The starting design is a 115-residue nanobody that sits against a largely acidic patch of loops, helix and strand on 5-formyltetrahydrofolate cyclo-ligase from Candidatus Kinetoplastibacterium. All structures and outcomes here are computed, with each edit's effect inferred from a predicted interface rather than measured.

Target sequence: MTNKKIRSILKIKRLEMSAEERDIDSDSIQKQLFHWIKNITANSLKTENSLQIATFWPMKLEPNIIWLNNKLSELENVNLSLPVTKDSDRYLEFREWDPSVQLIKGKYGILEPYSKSVITKPNIIFVPTLGYSNVGDRIGYGSGYYDRTLAELINQNYKFITIGIAWDQGLITESYKAAQHDIRLNAIVTPSGWINKSYKEYIP

Starting design: QVQLVESGGALVQPGGSLRLSCAASGFLSSFKFLRWYRQAPGKEREWVAGMVVSTGSTSYEDSVKGRFTISRDDARNTVYLQMNSLKPEDTAVYYCNVKRNENYWGQGTQVTVSS

Numbering is sequential along each chain, not by an antibody scheme. From the binder's CDR1, Lys32 and Arg35 form salt bridges with target Glu96 and Asp98, while Phe33 rests on both acids and target Val101. CDR2 meets target Ser100 and Val101, and CDR3 hydrogen-bonds to target Ser50, Leu75, Val78 and Asn79. The framework also takes part: binder Tyr37, Arg45 and Trp105 gather around target Glu74, and binder Trp47 covers target Pro99 and Ser100.

Step 1 makes Val52Gly + Ser59Asn in CDR2, and predicted affinity rises. Binder Val52 leans on target Val101, whereas glycine only grazes Ser100. Asn59 trades serine's hydrogen bond to the target's Ser100 backbone for one to the Pro99 backbone, and lies against both Ser100 and Gln102. The longer amide may fit this loop better, though either edit could be responsible. The pair is carried forward in the incumbent, the best design so far.

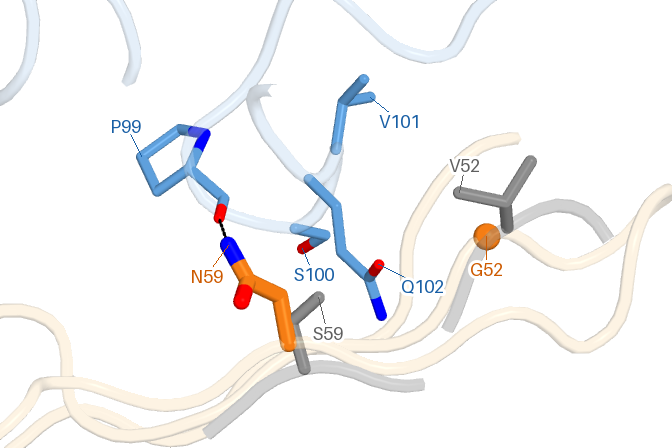
Val52Gly + Ser59Asn beside target Pro99 through Gln102, with old side chains gray, new ones orange and target residues blue. Throughout, dashed lines are the polar contacts of just the one model drawn; some don't hold up in repeat predictions, and the text doesn't count them.

Step 2, Asn59Gln, comes out far behind in the prediction. Glutamine touches target Ser100, Val101 and Gln102 but lacks the hydrogen bond to Pro99, and binder Arg45 loses its salt bridge with target Glu74. The amide group is the same, so reach is the likely problem: one extra methylene may carry it past its backbone partner. Asn59 stays.

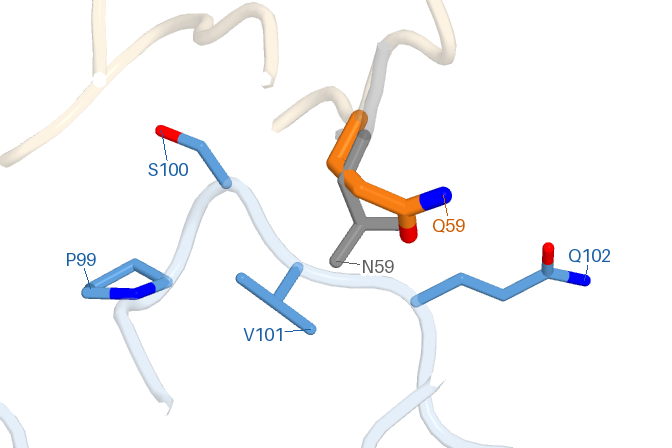
Asn59Gln with target Pro99, Ser100, Val101 and Gln102.

In step 3, Lys32Arg in CDR1 is predicted to boost binding. Arginine keeps lysine's salt bridge with target Glu96 and adds a hydrogen bond to target Asn79. Its broad guanidinium group has several hydrogen-bond donors, which probably lets it serve both partners at once. Arg32 joins the incumbent.

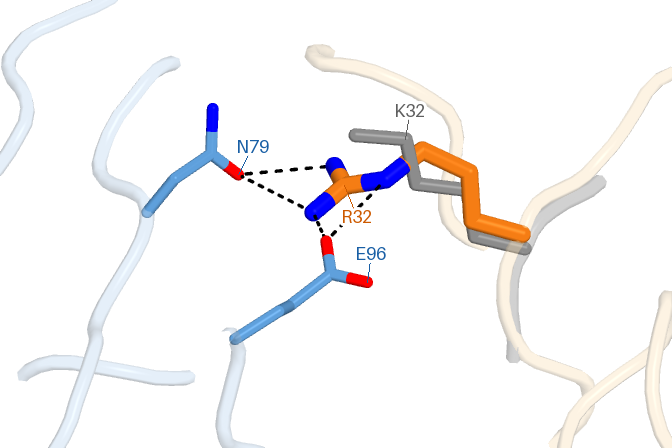
Lys32Arg with target Asn79 and Glu96.

Step 4 combines Thr58Ile + Asn103Ala, and predicted affinity falls. Position 58 in CDR2 bonds to target Gln102 through its backbone with either side chain. In CDR3, Ala103 likewise keeps a backbone bond to target Glu76, but cannot replace asparagine's bond to the target's Leu75 backbone. Nearby, binder Asn101 lets go of target Asn77 and Asn79. This suggests a loosened CDR3, although the edits are not tested separately. Neither is kept.

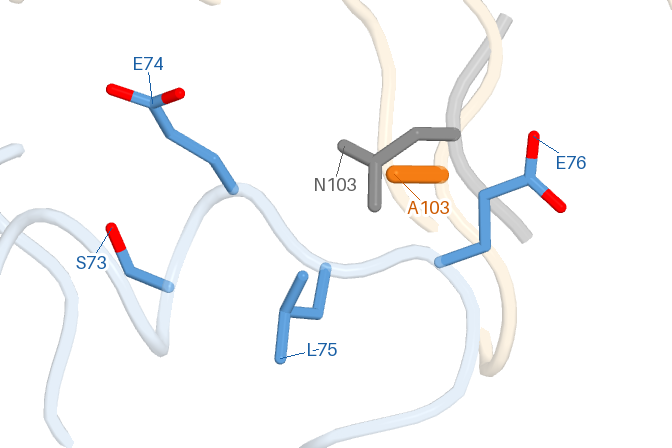
Asn103Ala alongside target Ser73 through Glu76.

With Arg32Thr + Phe33Leu in step 5, predicted affinity is lower. Thr32 offers target Glu96 a hydrogen bond in place of a salt bridge and no longer bonds to target Asn79. Leu33 touches Glu96 alone, where the phenyl ring also spans target Asp98, Ser100 and Val101. CDR1 thus gives up both a positive charge and a broad, flat surface, and either loss could matter. The incumbent stands.

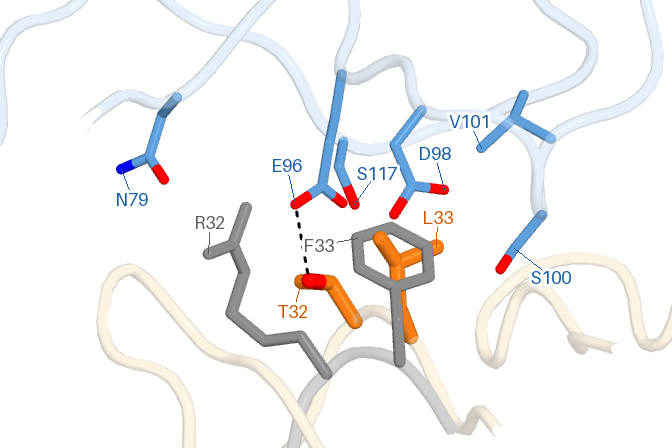
Arg32Thr + Phe33Leu among target Asn79, Glu96, Asp98, Ser100 and Val101.

Step 6, Phe31Ala, leaves predicted affinity about the same. Neither side chain at this CDR1 position makes lasting contact with the target, which may be why removing a whole ring matters so little. A hydrogen bond from binder Asn101 to target Asn79 disappears without evident cost. The incumbent retains Phe31.

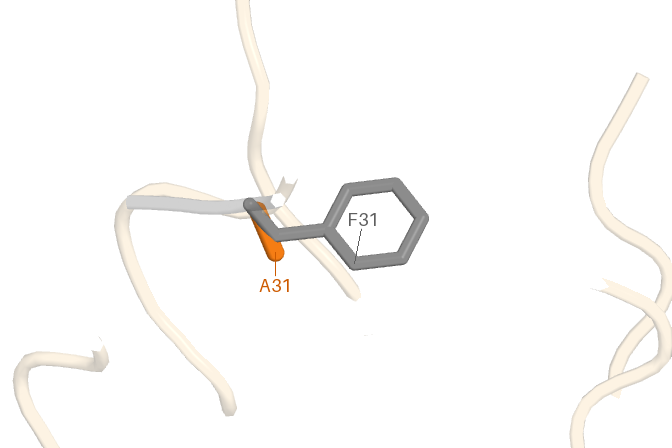
Phe31Ala, with no target residue near enough to be drawn.

Step 7 introduces Arg35Ser + Glu102Arg and comes out ahead in the prediction. In CDR3, Glu102 only brushes target Glu76 and Asn77, placing a negative charge near an acid. Arg102 forms a salt bridge with that Glu76, lies along target Glu48 and hydrogen-bonds to the target's Thr47 backbone.

In CDR1, Ser35 gives up arginine's bonds to target Asp98 and the Ser73 backbone, bonding to Ser100 instead. Binder Lys99 engages both of those former partners in the new design, which may cover the loss. The charge reversal is an attractive explanation, but its share of the gain cannot be separated from serine's. Both edits enter the incumbent.

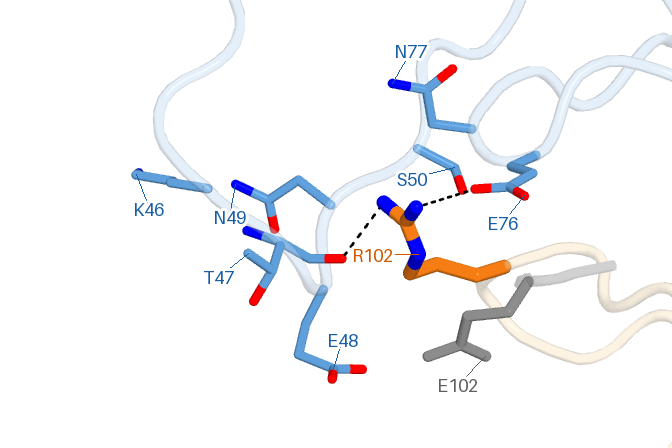
Glu102Arg with target Lys46 through Ser50, Glu76 and Asn77.

In step 8, Met51Thr + Lys99Asp, predicted affinity falls sharply. Met51 in CDR2 hardly reaches target Ser100, while Lys99 in CDR3 holds the target's Ser73 backbone and pairs with Asp98. The edited binder cannot be placed reliably, so there are no new contacts to read. An aspartate facing Asp98 would plausibly be repelled, though the edit at 51 may also contribute. Both are dropped.

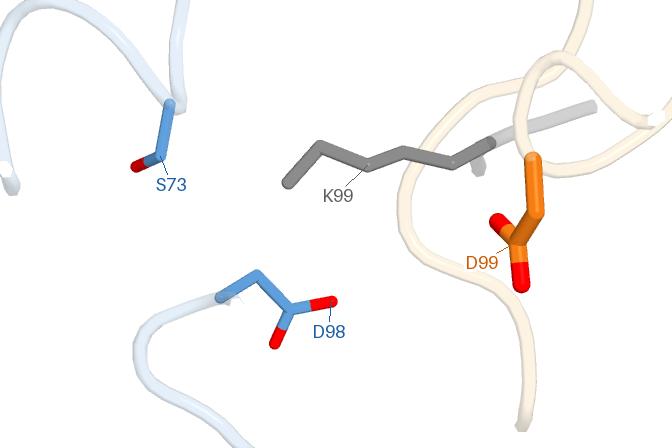
Lys99Asp with target Ser73 and Asp98.

Step 9 tries Asn101Tyr in CDR3, with essentially no change in predicted affinity. Both residues hydrogen-bond to target Ser50 and Asn79 through their own backbone. Contacts of that kind can survive a very different side chain, which likely explains the tolerance. Asn101 remains.

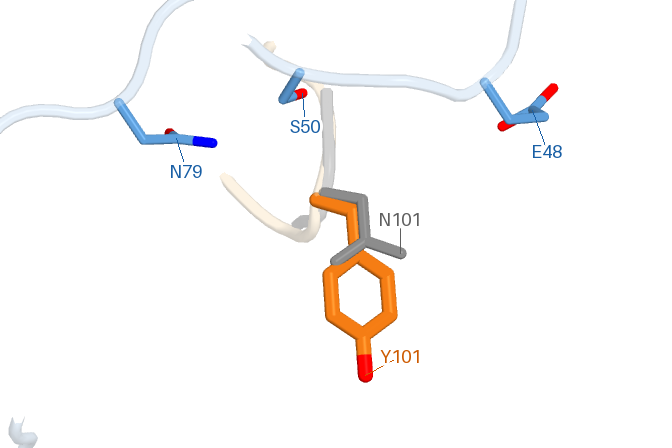
Asn101Tyr near target Glu48, Ser50 and Asn79.

Step 10, Arg32Leu, is predicted to diminish binding. Leucine can form neither the salt bridge with target Glu96 nor the hydrogen bond to Asn79, and merely skims Glu96 and Ser117. Binder Lys99 also loses its hold on target Asp98. Unlike step 5, this edit isolates position 32, and the lysine, threonine and leucine results all fit a preference for a positive group that can reach both partners. The incumbent keeps arginine.

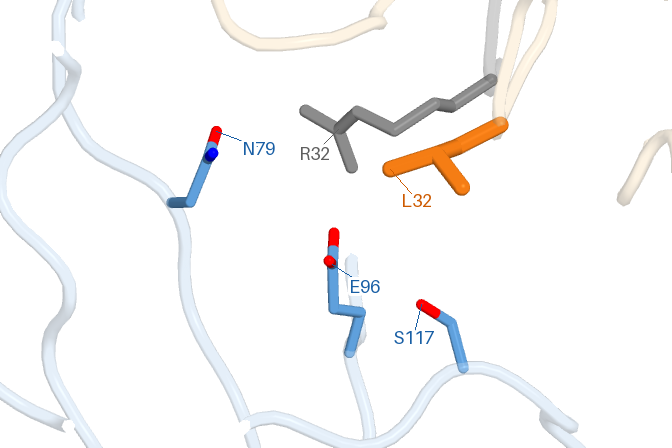
Arg32Leu with target Asn79, Glu96 and Ser117.

Ser57Ala, in step 11, comes out level in the prediction. This CDR2 position has no stable target contact before or after, so its hydroxyl appears to add little to the interface. The edit is not carried forward.

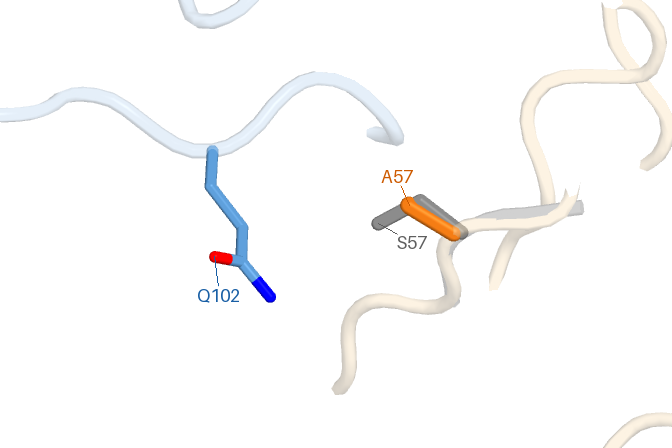
Ser57Ala near target Gln102.

Step 12 pairs Phe33Asn + Lys99Val, and predicted affinity is far lower. The edits remove the ring lying over target Glu96, Asp98 and Val101 along with the charge paired with Asp98. The binder adopts a different pose, with Asn33 against target Lys13 and Glu16, and Val99 faintly touching target Asp168 and Gln169. Losing two partners of Asp98 together may leave the original site poorly anchored. The incumbent is unchanged.

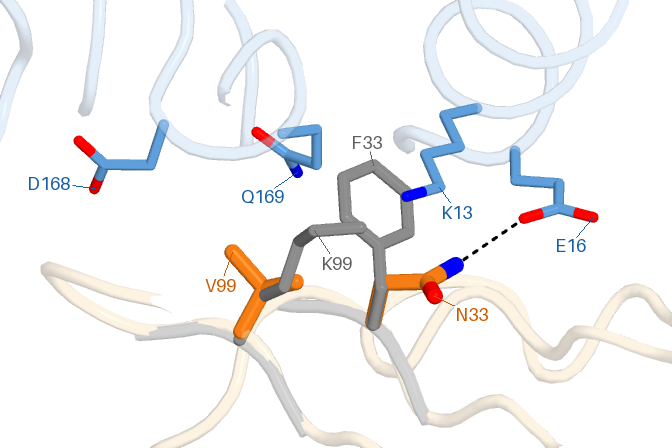
Phe33Asn + Lys99Val, with the old binder laid onto the new pose beside target Lys13, Glu16, Asp168 and Gln169.

In step 13, Phe33Leu + Ser35Tyr is predicted to diminish binding greatly. In the incumbent, these CDR1 positions supply the ring over target Glu96, Asp98 and Val101 and a hydrogen bond to target Ser100. No trustworthy pose emerges for the variant, so contacts cannot explain the result. Leucine may cover less surface, as in step 5, and a rigid tyrosine may crowd a space that accepts small serine or flexible arginine. Neither edit is retained.

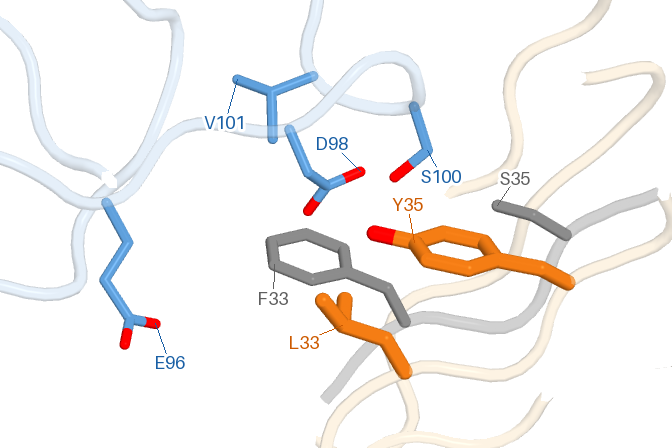
Phe33Leu + Ser35Tyr with target Glu96, Asp98, Ser100 and Val101.

Step 14 puts Arg102Phe + Asn103Tyr into CDR3, and predicted affinity falls steeply. Phe102 rests on target Glu48 and Asn77, without arginine's bonds to Glu76 and Thr47. Tyr103 lies along target Glu74 through Glu76 and bonds to the Glu74 backbone, replacing asparagine's bonds to Leu75, Glu76 and Val78. In the framework, Glu44 loses its bond to target Trp67, and Arg45 its bonds to target Lys71 and Glu74. Aromatic surface seems a poor substitute for this polar network, and the pair is discarded.

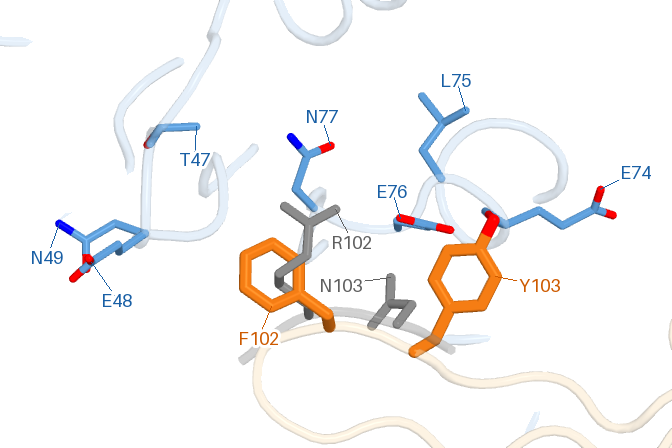
Arg102Phe + Asn103Tyr with target Thr47 through Asn49 and Glu74 through Asn77.

With Ser57His + Arg100Lys in step 15, predicted affinity holds about steady. His57 gives CDR2 a new contact with target Tyr114. In CDR3, Lys100 lacks arginine's marginal contact with target Asn79, and binder Asn101 loses its backbone bond to that residue. These changes may be minor or may offset each other, and neither edit is adopted.

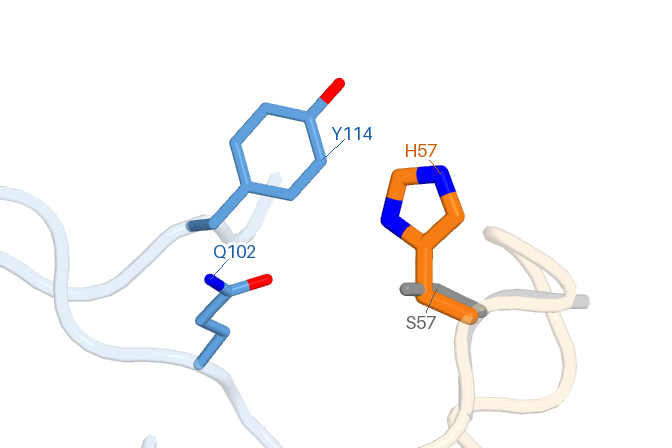
Ser57His with target Gln102 and Tyr114.

The best design overall is the incumbent from step 7, carrying Lys32Arg + Arg35Ser + Val52Gly + Ser59Asn + Glu102Arg. Its predicted affinity is far higher than the starting design's, and its interface is modelled with confidence.

Final design: QVQLVESGGALVQPGGSLRLSCAASGFLSSFRFLSWYRQAPGKEREWVAGMGVSTGSTNYEDSVKGRFTISRDDARNTVYLQMNSLKPEDTAVYYCNVKRNRNYWGQGTQVTVSS

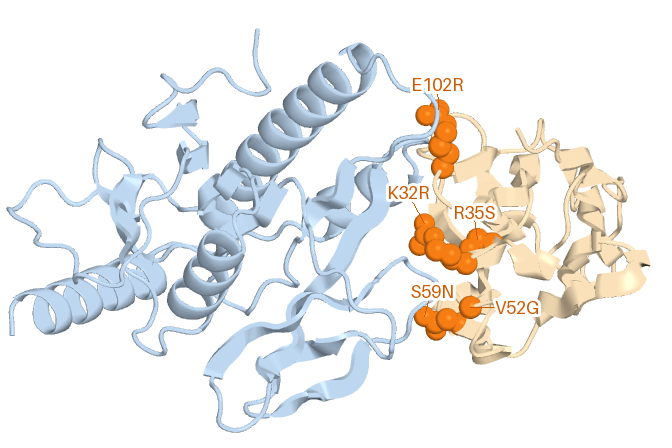
The whole final complex, with the target pale blue, the binder pale orange and side chains that differ from the start as orange spheres.

Against this target, the predictions favor well-placed positive charges on the binder: Arg32 between target Glu96 and Asn79, Lys99 at target Asp98, and Arg102 at target Glu76. Around these they favor an aromatic ring at binder position 33, a small polar residue at 35, and asparagines at 59 and 103 to bond with the target's backbone, with Gly52 accompanying Asn59. The evidence is most direct for Arg32 and Asn59, since the other preferences rest on paired edits. Binder Tyr37, Glu44, Arg45, Trp47 and Trp105 supply the framework's part of the modelled interface, though no step tests them.

Binder positions 31, 57, 100 and 101 tolerate the substitutions tried, without predicted gain. The predictions argue against lengthening Asn59 or making position 32 neutral, and against combinations that shrink Phe33, put a bulky ring at 35, remove or reverse the charge at 99, or replace the polar side chains at 102 and 103 with aromatics.